Scientist: This site on ferredoxin mixes charged side chains, exposed backbone and aromatic rings. How can a minibinder cover the greasy parts while giving the polar groups partners in place of water?

The target is: MRDNLNPNTLFTTLNSTRAMSDRSARAILFAGGTGAASIVGIARRLALAGQRFELHNFARSGEHAPLHDEIDALRSHGAVYHYFDLPHELYAEKSAHAMSPARANTQVYCSGPPAFTDLIARQAREWVYASNVHTIAQGDRAA

The starting binder is: GLRELIAEARRRLRELVEAAAGGSDRDKRELLEYLDRLIDALEGDPDASPASFFRTLKAFYKKAMELMEDDQEFLDEASDVFADFRAAMRRLR

Co-folded model of the target and the binder:
Amino acid sequence: MRDNLNPNTLFTTLNSTRAMSDRSARAILFAGGTGAASIVGIARRLALAGQRFELHNFARSGEHAPLHDEIDALRSHGAVYHYFDLPHELYAEKSAHAMSPARANTQVYCSGPPAFTDLIARQAREWVYASNVHTIAQGDRAA
Amino acid sequence: GLRELIAEARRRLRELVEAAAGGSDRDKRELLEYLDRLIDALEGDPDASPASFFRTLKAFYKKAMELMEDDQEFLDEASDVFADFRAAMRRLR
């Protein structure tokens, strides 16, 4: 069945269908390398609380990514995305794209090397307030 | 096309600011003036592109975060407008 949609109707349809599905997650998690353990702990706590999340896992190599299987298991509770084997200059682009467009009340959690967490925090402040950005020291977690 | 999306963005964002429950009249006026300056610059740019369009929407959103901090519903709706235009732009390609 094909409906003839005017611009206002089409715009309303796009809003209700796409925005709600993609943006119901109010937590975005960024793991960089050895920060994966802390992020898995946070993700498990969110899952226990019934809270939706997106998890973005950055590692140099897929073969040697810390906790790869544990992170994949989280797919039953939230969206999981992996970023491996990228040219150095592309990591900042991928993290920026994963961040936008987050709602201002979204909580952002990141853990990893200081350069990684500094980048994520800077990018997150373009979309969310600084009080909603949480840099987690490696080894700290809410598990 | 792009020009139609630019006109629609001005309309939708203006309506959101005017309808917002929070924010002072002064802050709303400042935000509407900023919106007009951004859109006018974009409309006058012979090299306007999807990238420059989304940079404009992002600039508006950042100003809105500054001026409308007390109105979370408005900020959520403004962010959703960005996502909607991103989806609409994909369909035009």

Colleague: We can compare variants, each made from the running best. All structures and binding effects here are computed, not measured.

Scientist: Could you tell me whether histidine in place of the binder's Lys62, with isoleucine in place of Asp84, improves affinity?

Colleague: No, predicted affinity drops sharply. Lys62 in helix 3 only grazes target Glu126, as Asp84 in helix 4 does target Asn15. The variant has no reliable pose, which such faint contacts don't explain.

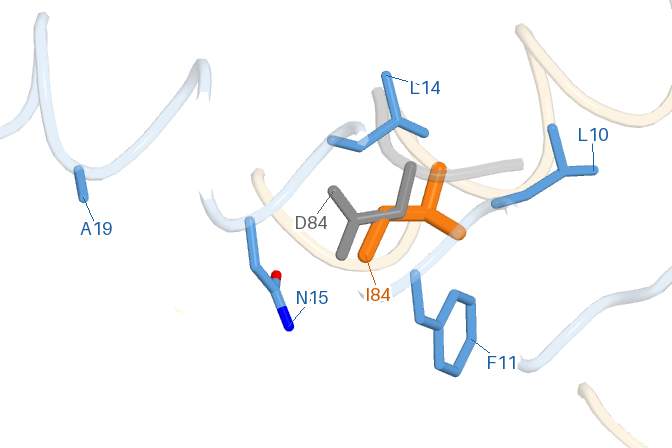
Isoleucine in place of Asp84 near target Phe11 and Asn15, with the old side chain gray, the new orange and target residues blue. Dashes in these pictures mark polar contacts in a single prediction; the text follows the consensus of the predictions, so the two can differ.

Scientist: What would you anticipate from leucine in place of Glu8 and tyrosine in place of Glu69?

Colleague: Essentially no change in predicted binding. In helix 1, Leu8 packs better against target Phe11, but in the loop, Tyr69 loses most of glutamate's contact with target Tyr129. The pose shifts, bringing binder Asp80 and Asp84 to target Arg18. Gains and losses may cancel, and neither change is kept.

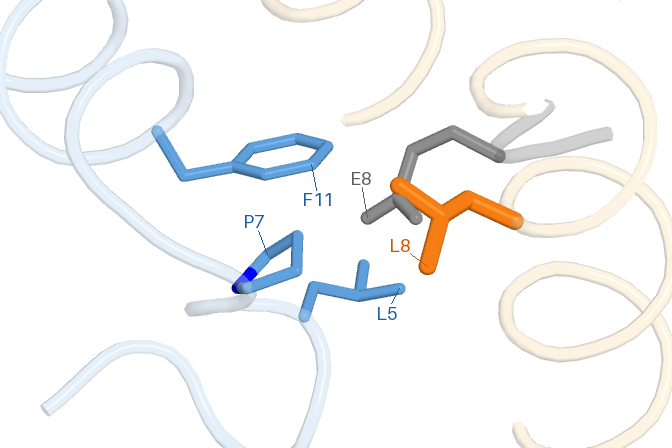
Leucine in place of Glu8, with target Leu5, Pro7 and Phe11.

Scientist: Is lysine in place of Arg86 a gain or a loss?

Colleague: A predicted gain, and the new running best. Arg86 in helix 4 hydrogen-bonds to the target's His97 and Ser100 backbone. In a shifted pose, lysine keeps both bonds, adds one to the His97 backbone and packs against that residue. Its compact amine may fit among the carbonyls better than arginine's broad tip.

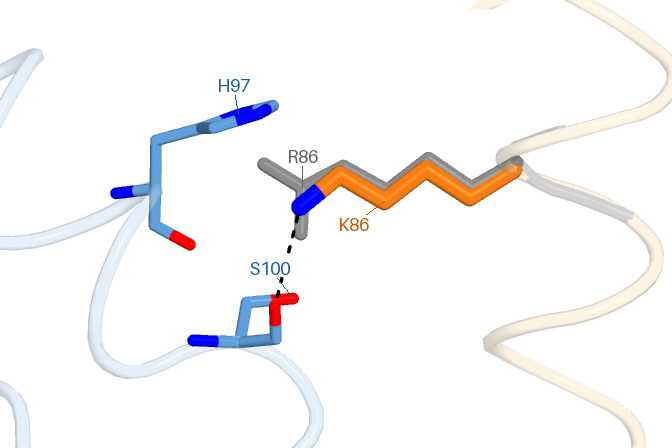
Lysine in place of Arg86 beside target His97 and Ser100, with the old binder overlaid on the new pose.

Scientist: Should I prioritize threonine in place of Asp80?

Colleague: No, predicted binding falls steeply. Asp80 in helix 4 forms salt bridges with target Arg23 and Arg103. Neutral threonine cannot balance their charge, which probably explains why no convincing complex emerges.

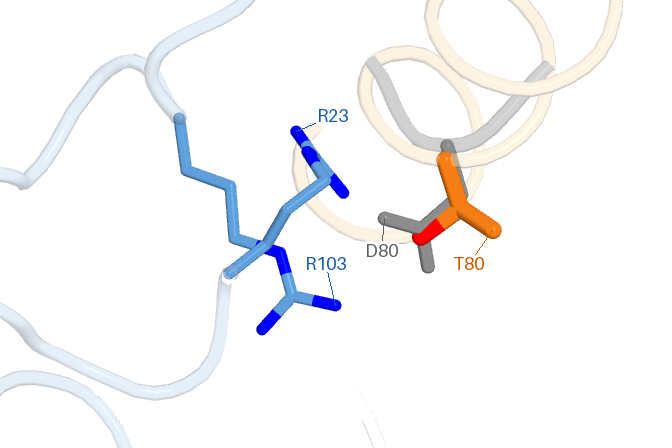
Threonine in place of Asp80, overlaid on the earlier pose beside target Arg23 and Arg103.

Scientist: Does aspartate in place of Ala83 improve affinity?

Colleague: No, computed affinity drops greatly. Ala83 in helix 4 rests against target Arg23 and Pro101, whereas the variant cannot be placed reliably. Despite the nearby arginine, this spot may be too snug to keep a carboxylate hydrated.

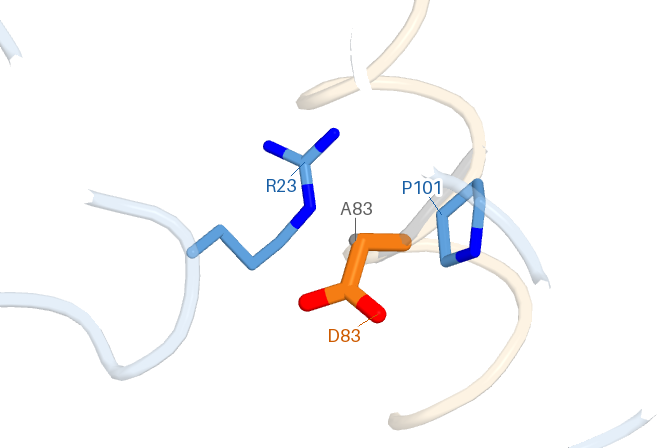
Aspartate in place of Ala83, overlaid on the earlier pose beside target Arg23 and Pro101.

Scientist: What would you expect from isoleucine in place of Phe82?

Colleague: A predicted improvement, carried forward. Phe82 in helix 4 touches target Pro101 and Trp127, and isoleucine keeps only Pro101 at this stage. The smaller side chain seems to let the binder resettle: its Phe54 reaches target Trp127, Tyr61 packs against target Ala104, and Lys86 gains a hydrogen bond to target Ser100, though Lys58 stops packing against target Glu126.

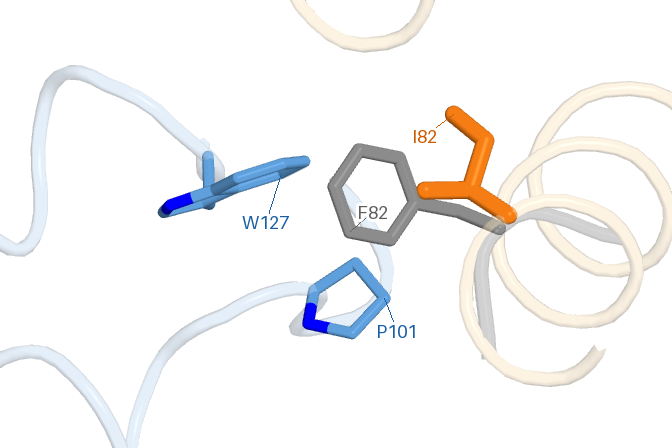
Isoleucine in place of Phe82 beside target Pro101 and Trp127, with the old binder overlaid on the new pose.

Scientist: Is leucine in place of Arg12, with glutamate in place of Asp80, a gain or a loss?

Colleague: A large predicted loss, with no dependable pose. In the running best, Arg12 in helix 1 hydrogen-bonds to target Asn8 and lies against target Phe11, while Asp80 bridges the two target arginines. Leucine cannot make that hydrogen bond, and glutamate may be too long. Either could be responsible.

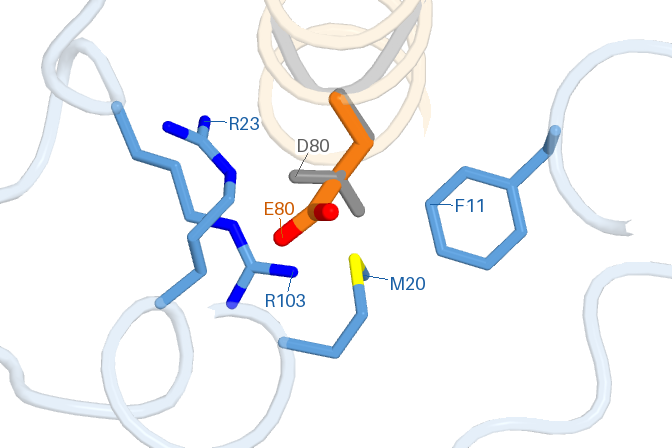
Glutamate in place of Asp80, overlaid on the earlier pose near target Arg23 and Arg103.

Scientist: Should I prioritize glutamate in place of Ser79?

Colleague: No, modelled binding falls heavily. Ser79 in helix 4 hydrogen-bonds to the target's Arg23 and its backbone at Pro101 and Ala102. Glutamate is larger and lacks serine's hydrogen-bond donor, plausibly why its pose is so uncertain.

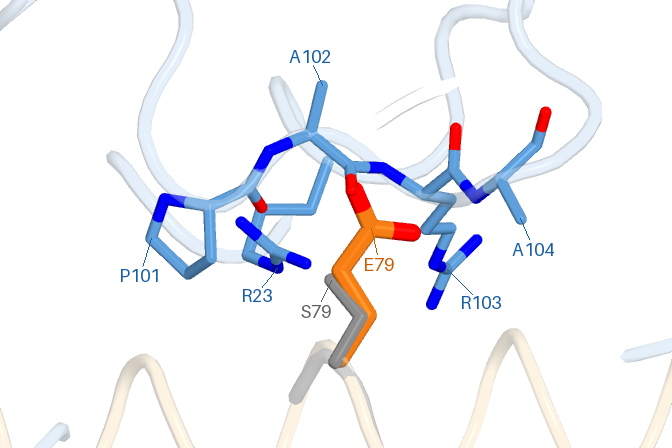
Glutamate in place of Ser79, overlaid on the earlier pose near target Arg23, Pro101 and Ala102.

Scientist: Does glutamine in place of Met65 raise affinity?

Colleague: No, predicted affinity plunges. Met65 in helix 3 nestles among target Ala104, Trp127, Val128 and Tyr129. Glutamine merely brushes target Arg125 through Trp127, and binder Tyr61 loses its hold on target Ala102 and Ala104. An amide probably suits this hydrophobic patch poorly.

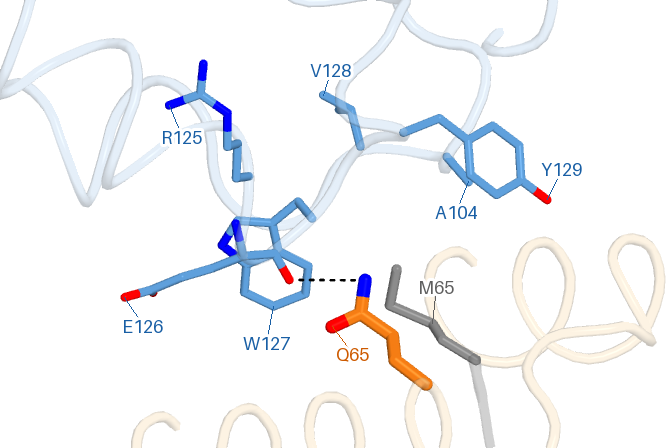
Glutamine in place of Met65, with target Ala104 and Arg125 through Tyr129.

Scientist: What do you anticipate from proline in place of Glu69 and asparagine in place of Asp76?

Colleague: An improvement in computed binding, so both are kept. In the loop, Pro69 trades packing against target Tyr129 for a backbone hydrogen bond to it. In helix 4, Asn76 gives up salt bridges with target Arg2 and Arg26 but hydrogen-bonds to the target's Asn105 and Ala104 backbone. The pose shifts, and binder Gln72 reaches target Tyr129 while Tyr61 leaves target Ala102 and Ala104. Proline may stiffen the loop and asparagine supplies a donor, but this round cannot separate their effects.

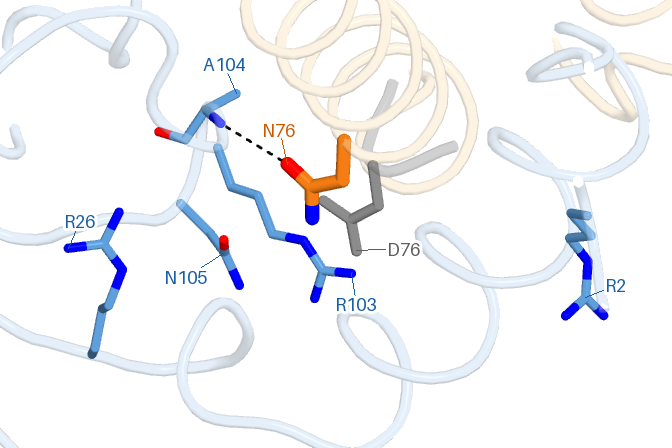
Asparagine in place of Asp76, with target Arg2, Arg26 and Arg103 through Asn105.

Scientist: Is lysine in place of Tyr61, with glutamate in place of Gln72, a gain or a loss?

Colleague: A large modelled loss. Lys61 in helix 3 keeps tyrosine's contacts with target Trp127, and Glu72 in helix 4 adds a hydrogen bond to target Asn105, so local contacts don't explain it. The pose shifts, however, and binder Ser79 loses its bond to target Arg23.

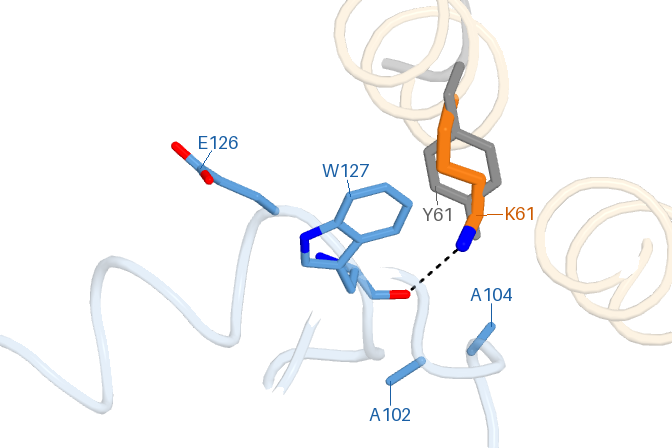
Lysine in place of Tyr61, with target Ala102, Ala104, Glu126 and Trp127.

Scientist: Should I prioritize histidine in place of Tyr61 with tryptophan in place of Ala83?

Colleague: No, predicted binding falls. His61 still touches target Trp127, but its hydrogen bond moves to the target's Glu126 backbone. Trp83 reaches target Arg23 as well as Pro101, yet binder Ser79 again loses Arg23. Bulk may displace the helix, though neither change is isolated.

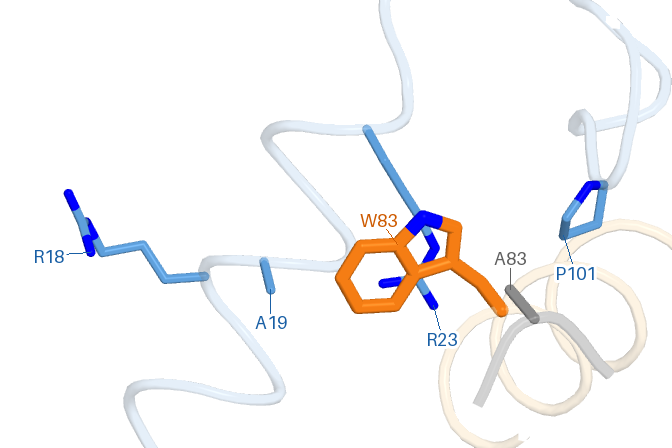
Tryptophan in place of Ala83, near target Arg23 and Pro101.

Scientist: Does tryptophan in place of Asp84, with leucine in place of Arg91, improve affinity?

Colleague: No, predicted affinity is steady. In helix 4, Trp84 swaps a hydrogen bond to target Asn15 for packing against it and target Phe11. Leu91 meets target Leu14, where arginine had no lasting partner. Binder Met65 loses target Tyr129, perhaps offsetting this, and the running best stands.

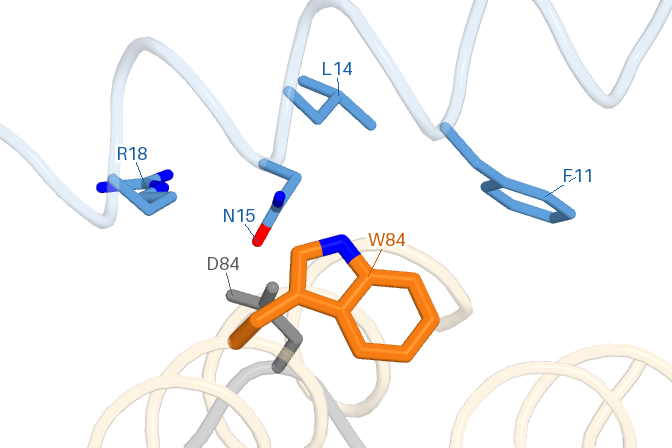
Tryptophan in place of Asp84, with target Phe11, Leu14, Asn15 and Arg18.

Scientist: What would you expect from alanine in place of Arg12 and isoleucine in place of Ala83?

Colleague: A predicted decline. By now Arg12 has no stable target contact, nor does alanine. Ile83 still touches target Pro101, but the pose shifts and binder Ser79 loses target Arg23. That suggests crowding at binder position 83, without proving it.

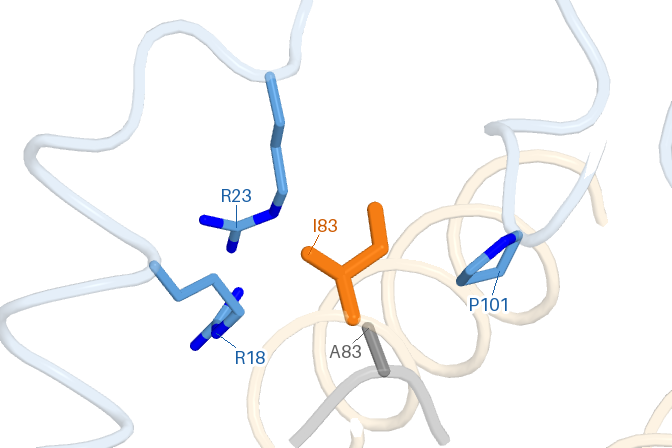
Isoleucine in place of Ala83, with target Arg18, Arg23 and Pro101.

Scientist: Is glutamine in place of Asp80 a gain or a loss?

Colleague: A computed loss. The salt bridges to target Arg23 and Arg103 vanish, and nothing lasting replaces them. As with threonine, polarity without charge seems insufficient.

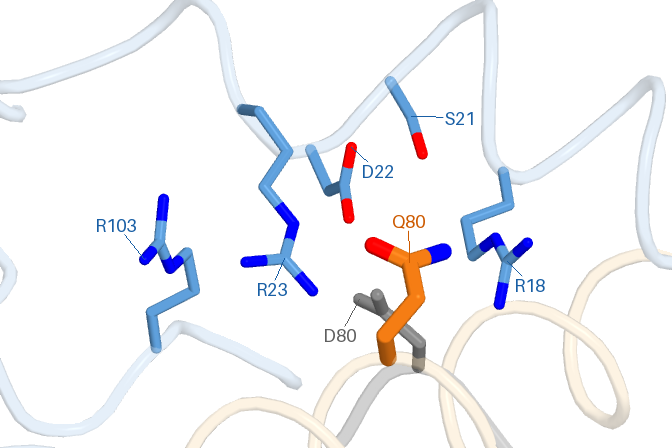
Glutamine in place of Asp80, near target Arg23 and Arg103.

Scientist: Should I prioritize aspartate in place of Glu77?

Colleague: There is no particular reason to, as predicted binding is about the same. Neither acid engages the target steadily from this helix 4 position, and Glu77 stays.

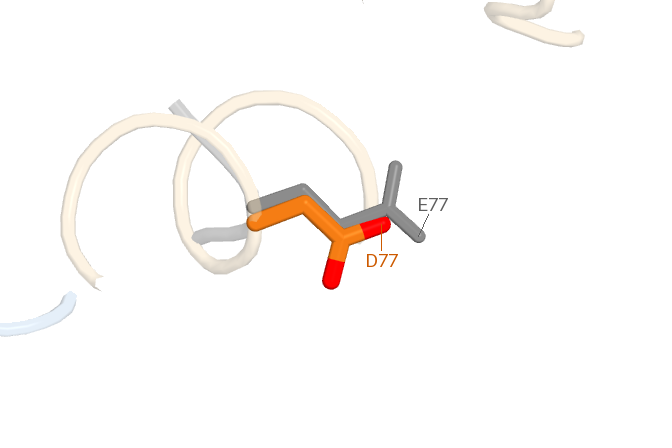
Aspartate in place of Glu77, with no target residue close enough to draw.

Scientist: Does glutamate in place of Asp84 improve affinity?

Colleague: No, expected affinity holds steady. Glutamate loses the hydrogen bond to target Asn15, suggesting that bond contributes little. The change is not kept.

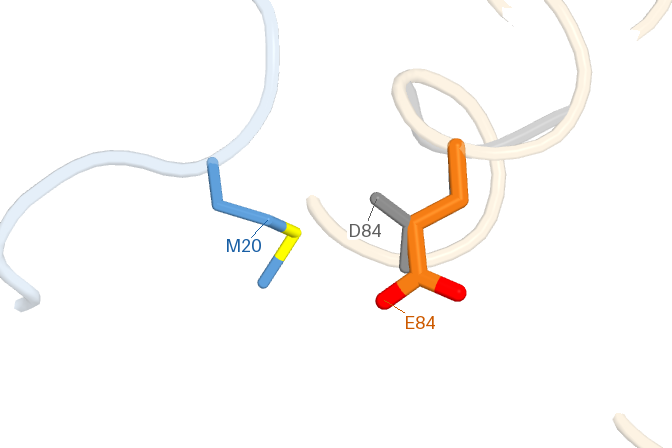
Glutamate in place of Asp84 near target Met20, with the old binder overlaid on the new pose.

Scientist: Which design is best overall?

Colleague: The one carrying Pro69, Asn76, Ile82 and Lys86. It is predicted to bind far better than the start, with a confidently modelled interface.

Its sequence is: GLRELIAEARRRLRELVEAAAGGSDRDKRELLEYLDRLIDALEGDPDASPASFFRTLKAFYKKAMELMPDDQEFLNEASDVIADFKAAMRRLR

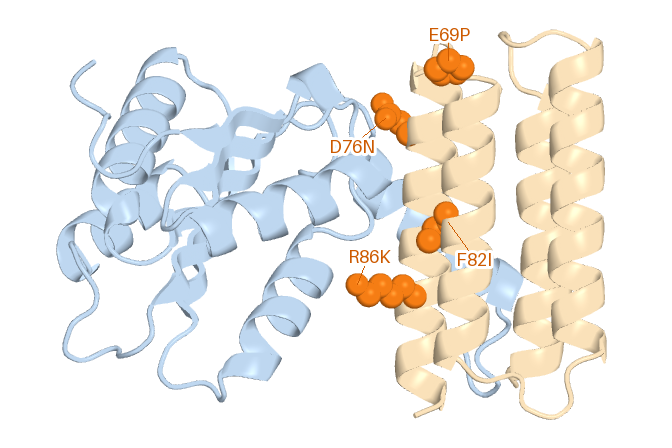
The final complex, with the target pale blue, the binder pale orange and side chains that differ from the start as orange spheres.

Scientist: So what does this target want from a binder?

Colleague: Along binder helix 4, the predictions favor closely fitted polar groups: a short acid at 80 for target Arg23 and Arg103, a small hydroxyl at 79 for the target's Arg23 and Ala102 backbone, and lysine at 86 for target His97 and Ser100. Against target Pro101, they favor alanine at binder position 83 and isoleucine at 82, which also touches target Trp127 in the final complex.

In helix 3, they favor hydrophobic Met65 against target Tyr129 and, less certainly, Tyr61 against target Trp127. Binder Pro69 and Asn76 are supported only as a pair.

They argue against neutralizing binder position 80, putting an acid at 79 or 83, making 65 polar and probably enlarging 83. Extra hydrophobic contact around target Phe11 and Leu14 brings no predicted net benefit in the combinations tried.